Minibinder variants against a Lachnospiraceae recombinase domain

The target is a resolvase/invertase-type recombinase catalytic domain-containing protein from Lachnospiraceae.

Target sequence: MILVLVEKAYGFIKSRKSEPVVIDMSAQMHEFAGLNGIDLLDVKVDRQGSYDYDRPKINELMEGLETGTYSLILIRDINDITRDREQQEEFLRQVRDYGGTVVSIYDGPIRIGDDEC

Starting binder: MSAREIRRLYIRAIFAFSRSLFKEFKRLLRERGIEYGDEHYDAFNAYFRERKPEFERAFYLAVALA

Here is the predicted structure of the unmutated complex.
């Protein structure tokens, strides 16, 4: 049986917790992807204390979108990307400009509000 | 131009700057036969921090002239 084309995704986790806890977070992302028919290619873990948007791991994540390697970014919460609202908005705008979508495994797709011109 | 507008422009500009520097940093490592990894995180941060003030001077000058 041939199903709908499978979208490719990359996961992103921001955590300094122990390796078993982070492995469990990654397993939750893989479970979400499996339940939703998503091809989860890998999960990046950023263990740095900084919440700045210009971190190397964020730059790596954006490079994969730029090259078209994947189109979905799976996260737990947008605050893992950055805690600054304006930086969150810029991140979401850039993902959209590359043709991607950010999906929270808890809250679903996260989009820039089209009603907020 | 409001302070809020300037900040949004700054965020867009510095993220583009960071991404460009990251690509260059990885290229410099690759020329030496080194693939970027987690052990290079602090080295990249130092590379970025060293170059950030000149970027900011150029950015705020451009804003002042607009």
């Amino acid at each position: 049986m041939i199903l709908v084309l499978v979208e490719k995704a990359y996961g992103f986790i921001k955590s300094r917790k122990s390796e078993p806890v982070v492995i469990d977070m990654s397993a939750q992302m893989h479970e979400f992807a499996g339940l939703n028919g998503i091809d989860l290619l890998d999960v990046k873990v950023d263990r740095q204390g900084s919440y700045d948007y210009d971190r190397p791991k964020i730059n790596e994540l954006m490079e994969g979108l730029e090259t078209g390697t994947y189109s979905l970014i799976l996260i737990r919460d947008i605050n893992d990307i950055t805690r600054d609202r304006e930086q969150q908005e810029e991140f979401l705008r850039q993902v959209r400009d590359y043709g991607g979508t950010v999906v929270s495994i808890y809250d679903g797709p996260i989009r820039i509000g089209d009603d907020e011109c | 131009m409001s302070a809020r507008e300037i900040r949004r422009l700054y965020i867009r500009a510095i993220f583009a700057f960071s991404r460009s520097l990251f690509k260059e940093f990885k290229r410099l490592l690759r020329e030496r036969g080194i693939e970027y990894g987690d052990e290079h995180y602090d080295a990249f941060n130092a590379y970025f921090r060293e170059r950030k003030p000149e970027f900011e001077r150029a950015f705020y000058l451009a804003v002042a002239l607009a």

All structures and outcomes here come from computational prediction, and none was measured in an assay.

1. R4->E, I11->N and A43->L were made in the starting binder, the first template (the best design so far). In helix 1, R4 grazed target E86 and I11 lay against target E86, Q87 and E90; A43, in helix 2, had no stable contact. The variant was a poorer predicted binder. N11 kept Q87 and E90 but lost E86, and neither E4 nor L43 engaged the target. Reduced nonpolar packing at position 11 may have contributed.

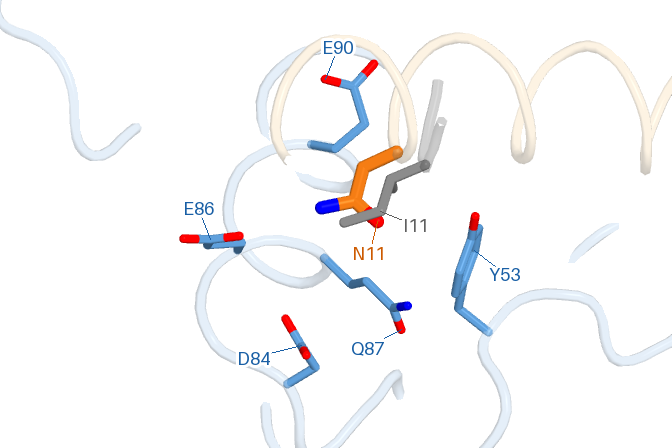
I11->N near target E86, Q87 and E90, with the old side chain gray, the new one orange and target residues blue. Only one of the repeated predictions is pictured each time, with dashes for its possible hydrogen bonds; the text follows the consensus of the predictions, so the two can differ.

2. I11->L was combined with F44->E and F48->L, at two helix 2 rings that rested on target P56 and D54, respectively. This was a far poorer predicted binder, and it could not be placed reliably on the target. Replacing a ring beside proline with a charge is a plausible cause, though there were no dependable contacts to check.

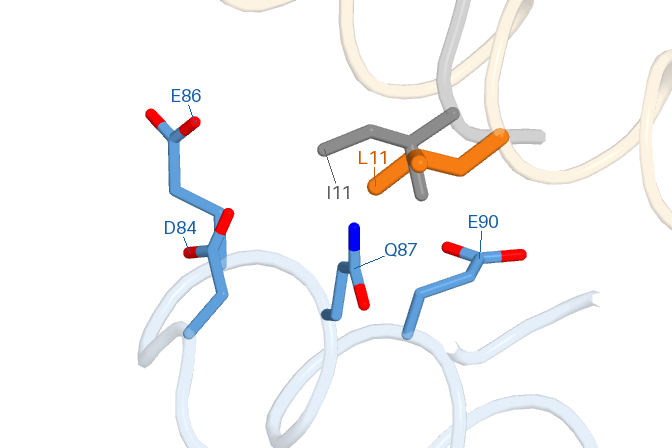
I11->L with target D84, E86, Q87 and E90.

3. The changes were S18->Y, K23->R and Y41->D. S18 hydrogen-bonded to target N59 and the D54 backbone, K23 touched target E63 and paired with E66, and Y41 lay against target Q48 and P56. A poorer predicted binder resulted. Y18 bonded to the target backbone at D54 and R55, R23 kept only E66, and D41 formed a salt bridge with target K57. Binder R19 lost target M62, so the larger helix 1 side chains may have disturbed the fit.

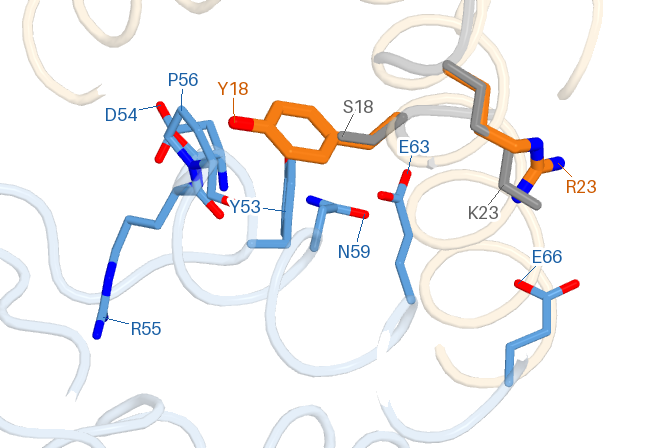
S18->Y and K23->R near target D54, R55, N59, E63 and E66.

4. R7->A alone removed a helix 1 side chain that formed salt bridges with target D84 and E86. It made a poorer predicted binder. A7 had no lasting contact, suggesting that this acidic patch favors a side chain long and polar enough to bond with it.

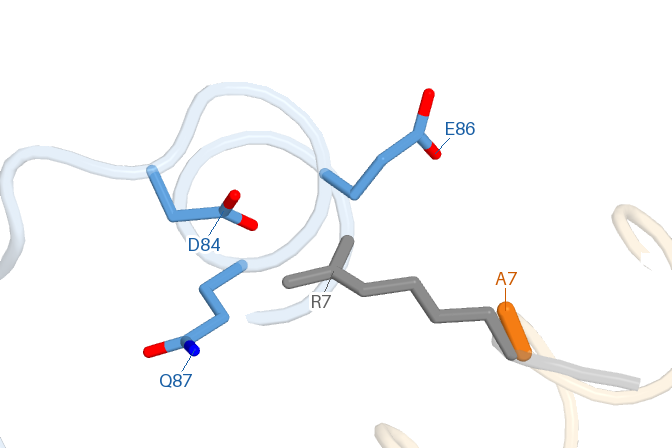
R7->A with target D84, E86 and Q87.

5. F15->L, Y41->M and F48->L replaced three aromatic residues. F15 sat against target Y53, Q87 and E90, Y41 against target Q48 and P56, and F48 against target D54. The variant was a much poorer predicted binder, and its position on the target shifted. L15 touched Y53 and Q94, while M41 and L48 retained the old partners. Leucine may have filled the space at position 15 less well than a ring.

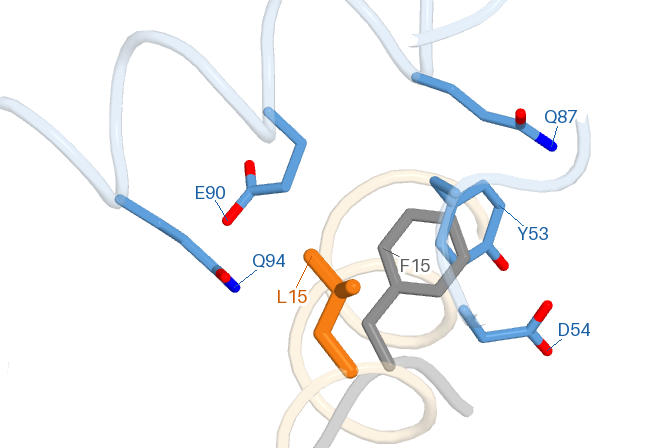
F15->L near target Y53, Q87, E90 and Q94.

6. Y41->D was tried alone, replacing the ring beside target Q48 and P56. It gave a better predicted binder and became the template. D41 still touched P56 and added a salt bridge to target K57, which apparently outweighed losing Q48 and lying near the like-charged E60. In hindsight, this pointed to S18->Y, K23->R or both as the cost in variant 3.

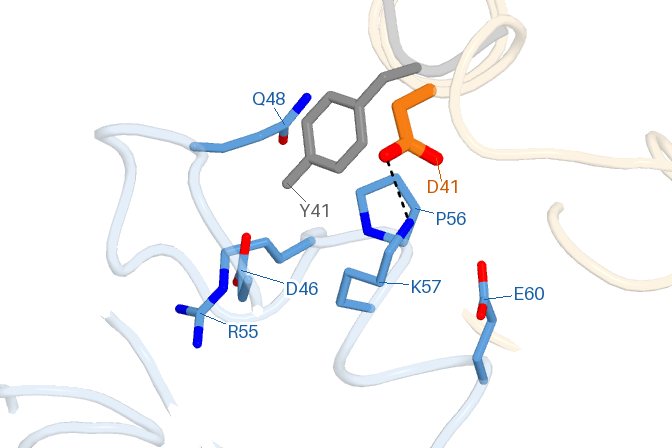
Y41->D with target Q48, P56, K57 and E60.

7. K52->D reversed the charge of a helix 2 residue that only brushed target Y53. The result was a comparable predicted binder, so the template stayed. D52 made no stable contact, and there had probably been little to lose.

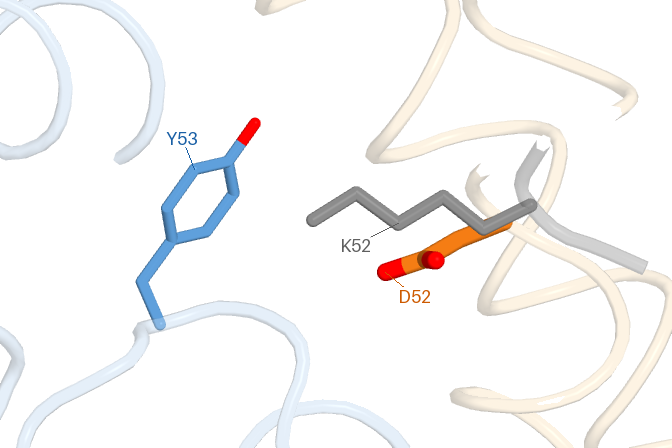
K52->D with target Y53.

8. R8->L replaced a helix 1 arginine that lay near the like-charged target R93. Predicted binding was essentially unchanged, and the change was not kept. L8 rested against target E86, but neither this contact nor removing the possible repulsion seemed to matter much.

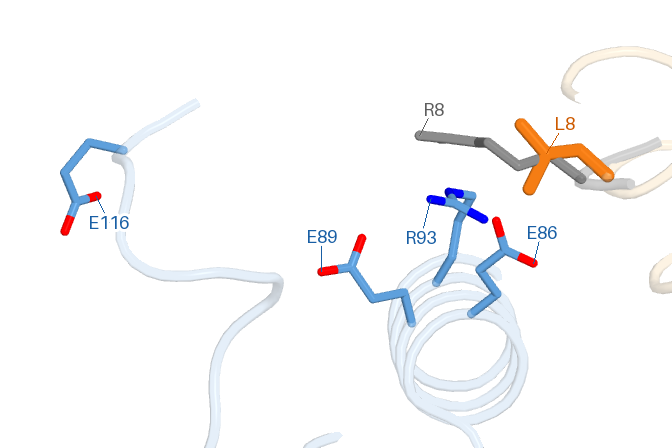
R8->L near target E86, E89 and R93.

9. I11->V, R12->K and I14->N all fell in helix 1. I11 contacted target E86, Q87 and E90, R12 paired with target E90 close to R93, and I14 touched target Y53. Together they produced a better predicted binder, the new template. V11 kept the old contacts and added Y53, K12 touched E90 without the salt bridge, and N14 hydrogen-bonded to target D54. Binder V11 and F15 both gained backbone hydrogen bonds with Y53, and F15 reached target I58 and M62. The smaller side chains may have let the helix settle closer, though no single change could be credited.

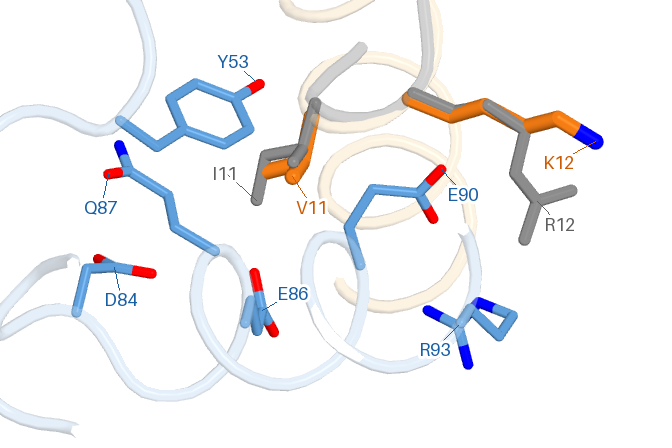
I11->V and R12->K near target Y53, E86, Q87, E90 and R93.

10. R7->L, K12->M and K52->M removed three positive charges. R7 paired with target D84 and E86, K12 touched target E90, and K52 in this template paired with target D54. This variant was a far poorer predicted binder. L7 and M12 still touched E86 and E90, respectively, but the salt bridges were gone, as were the hydrogen bonds from binder N14 to D54 and F15 to Y53. Nonpolar replacements probably suited this acidic surface badly.

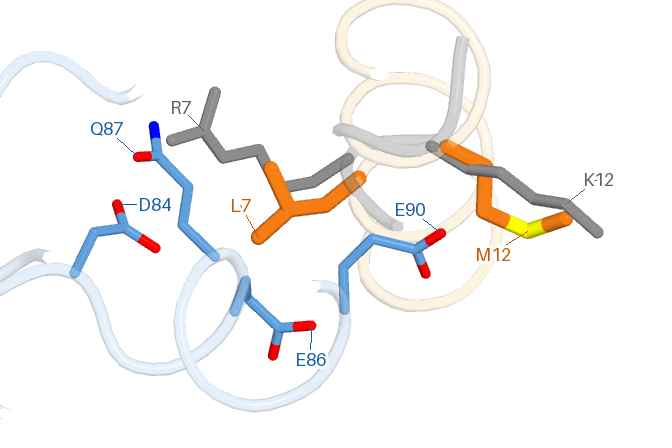
R7->L and K12->M with target D84, E86, Q87 and E90.

11. K12->L, R19->K and D38->F came next. K12 touched target E90, and D38 in helix 2 paired with target K57. R19 in helix 1 lay against target M62, paired with E66 and hydrogen-bonded to Q94 and Y98. The variant was a much poorer predicted binder, with no trustworthy placement. The cause was therefore unclear, although two charges were removed and lysine offers fewer hydrogen bonds than arginine.

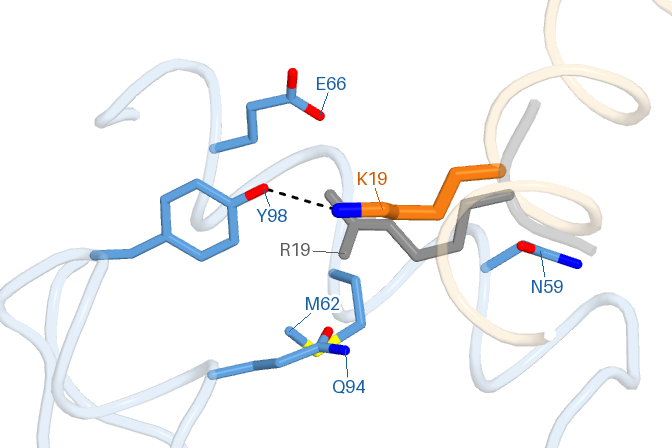
R19->K near target M62, E66, Q94 and Y98.

12. R7->Y, F48->L and E54->A were combined. R7 formed salt bridges with target D84 and E86, F48 touched target D54, and binder E54 in helix 2 had no stable contact. The variant was a better predicted binder and took over as template. Y7 lay against D84 and E86 and hydrogen-bonded to D84 and Q87, L48 kept D54, and A54 stayed clear. Binder K12 gained a salt bridge with target E90, while S18 lost its hydrogen bonds. Unlike alanine or leucine, tyrosine offers both reach and a polar tip, which may explain how it could replace arginine, though its effect was not isolated.

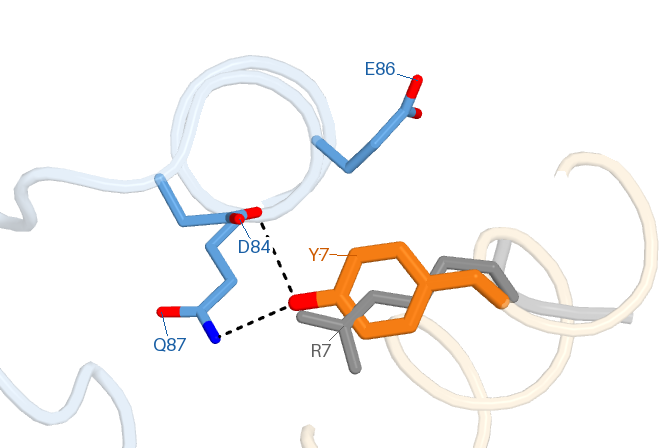
R7->Y with target D84, E86 and Q87.

13. L61->A shortened a helix 2 residue with no lasting target contact. It was neither a better nor a poorer predicted binder, and the template stood. A61 also lay outside the interface, which likely explained the tolerance.

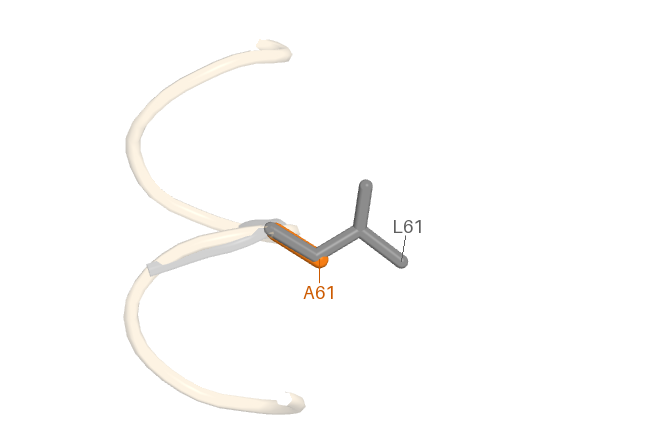
L61->A, with no target residue close enough to be drawn.

14. The changes were F15->H, D41->N and F44->M. F15 contacted target Y53, I58, M62, E90 and Q94, both D41 and F44 touched target P56, and D41 paired with target K57. A far poorer predicted binder emerged. H15 hydrogen-bonded to Q94 and still touched Y53, but lost the rest. N41 and M44 kept P56, but the K57 salt bridge disappeared. Weaker hydrophobic packing and the missing charge could both have contributed.

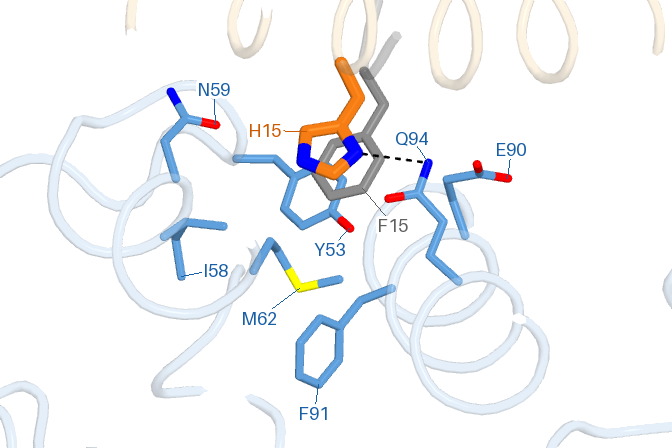
F15->H near target Y53, I58, M62, E90 and Q94.

15. I6->T and L21->Q in helix 1 joined L61->A, all at positions without stable target contacts. The variant was about as good a predicted binder as the template, which was retained. None of the new residues engaged the target either, probably leaving the interface undisturbed.

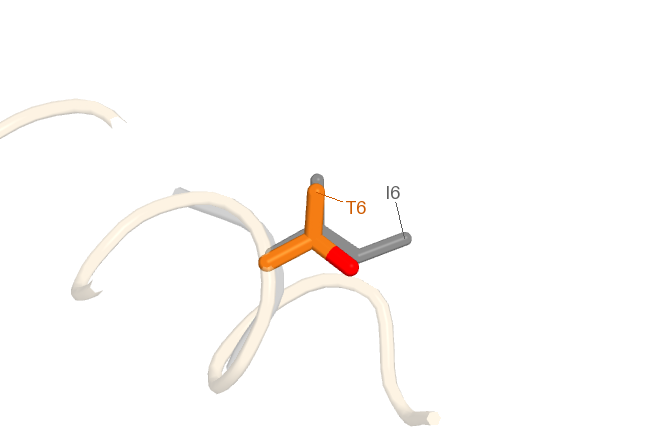
I6->T, with no target residue near enough to be shown.

16. V11->N, F22->Q and F44->H made three hydrophobic positions more polar. V11 contacted target Y53, E86, Q87 and E90, F22 in helix 1 spanned target P56, N59, E60 and E63, and F44 touched P56. This gave a much poorer predicted binder. N11 hydrogen-bonded to Q87 but lost Y53 and E86, Q22 kept only N59, and H44 stayed on P56. The new hydrogen bond apparently could not repay the lost packing.

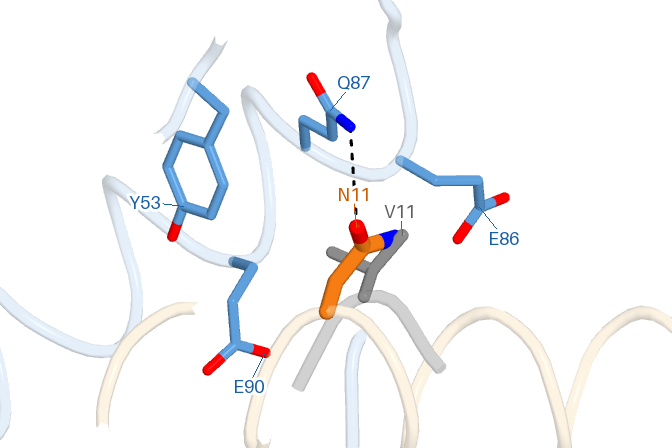
V11->N with target Y53, E86, Q87 and E90.

Variant 12 was the best overall and a far better predicted binder than the start, with a confidently modelled interface. It carried R7->Y, I11->V, R12->K, I14->N, Y41->D, F48->L and E54->A.

Final binder: MSAREIYRLYVKANFAFSRSLFKEFKRLLRERGIEYGDEHDDAFNAYLRERKPAFERAFYLAVALA

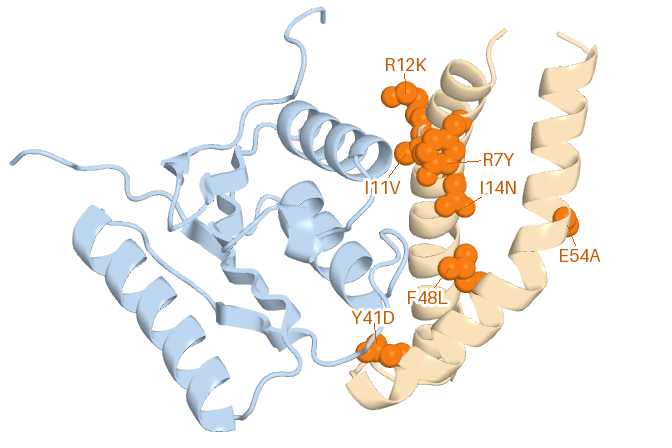
The final complex, with the target pale blue, the binder pale orange and side chains that differ from the start as orange spheres.

The predictions favor a binder whose first helix carries most of the interface. Position 7 suits a long, hydrogen-bonding side chain, tyrosine or arginine, at target D84 and E86. The best design placed a small hydrophobic V11 and a polar N14 beside target Y53, with F15 reaching I58 and M62 and F22 covering P56 through E63. Binder K12, R19, K23 and K26 supplied positive charge to target E90, E66 and E63. In helix 2, the predictions favor aspartate at 41 for target K57, supported by D38, and phenylalanine at 44 against target P56.

They disfavor alanine or leucine at 7, asparagine at 11, nonpolar residues at 12, and replacing the phenylalanines at 15, 22 or 44. Of these preferences, only those for aspartate at 41 and against alanine at 7 rest on single changes; the others are inferred from combinations. Binder positions 6, 8, 21 and 61 tolerated the changes tried, with no predicted gain.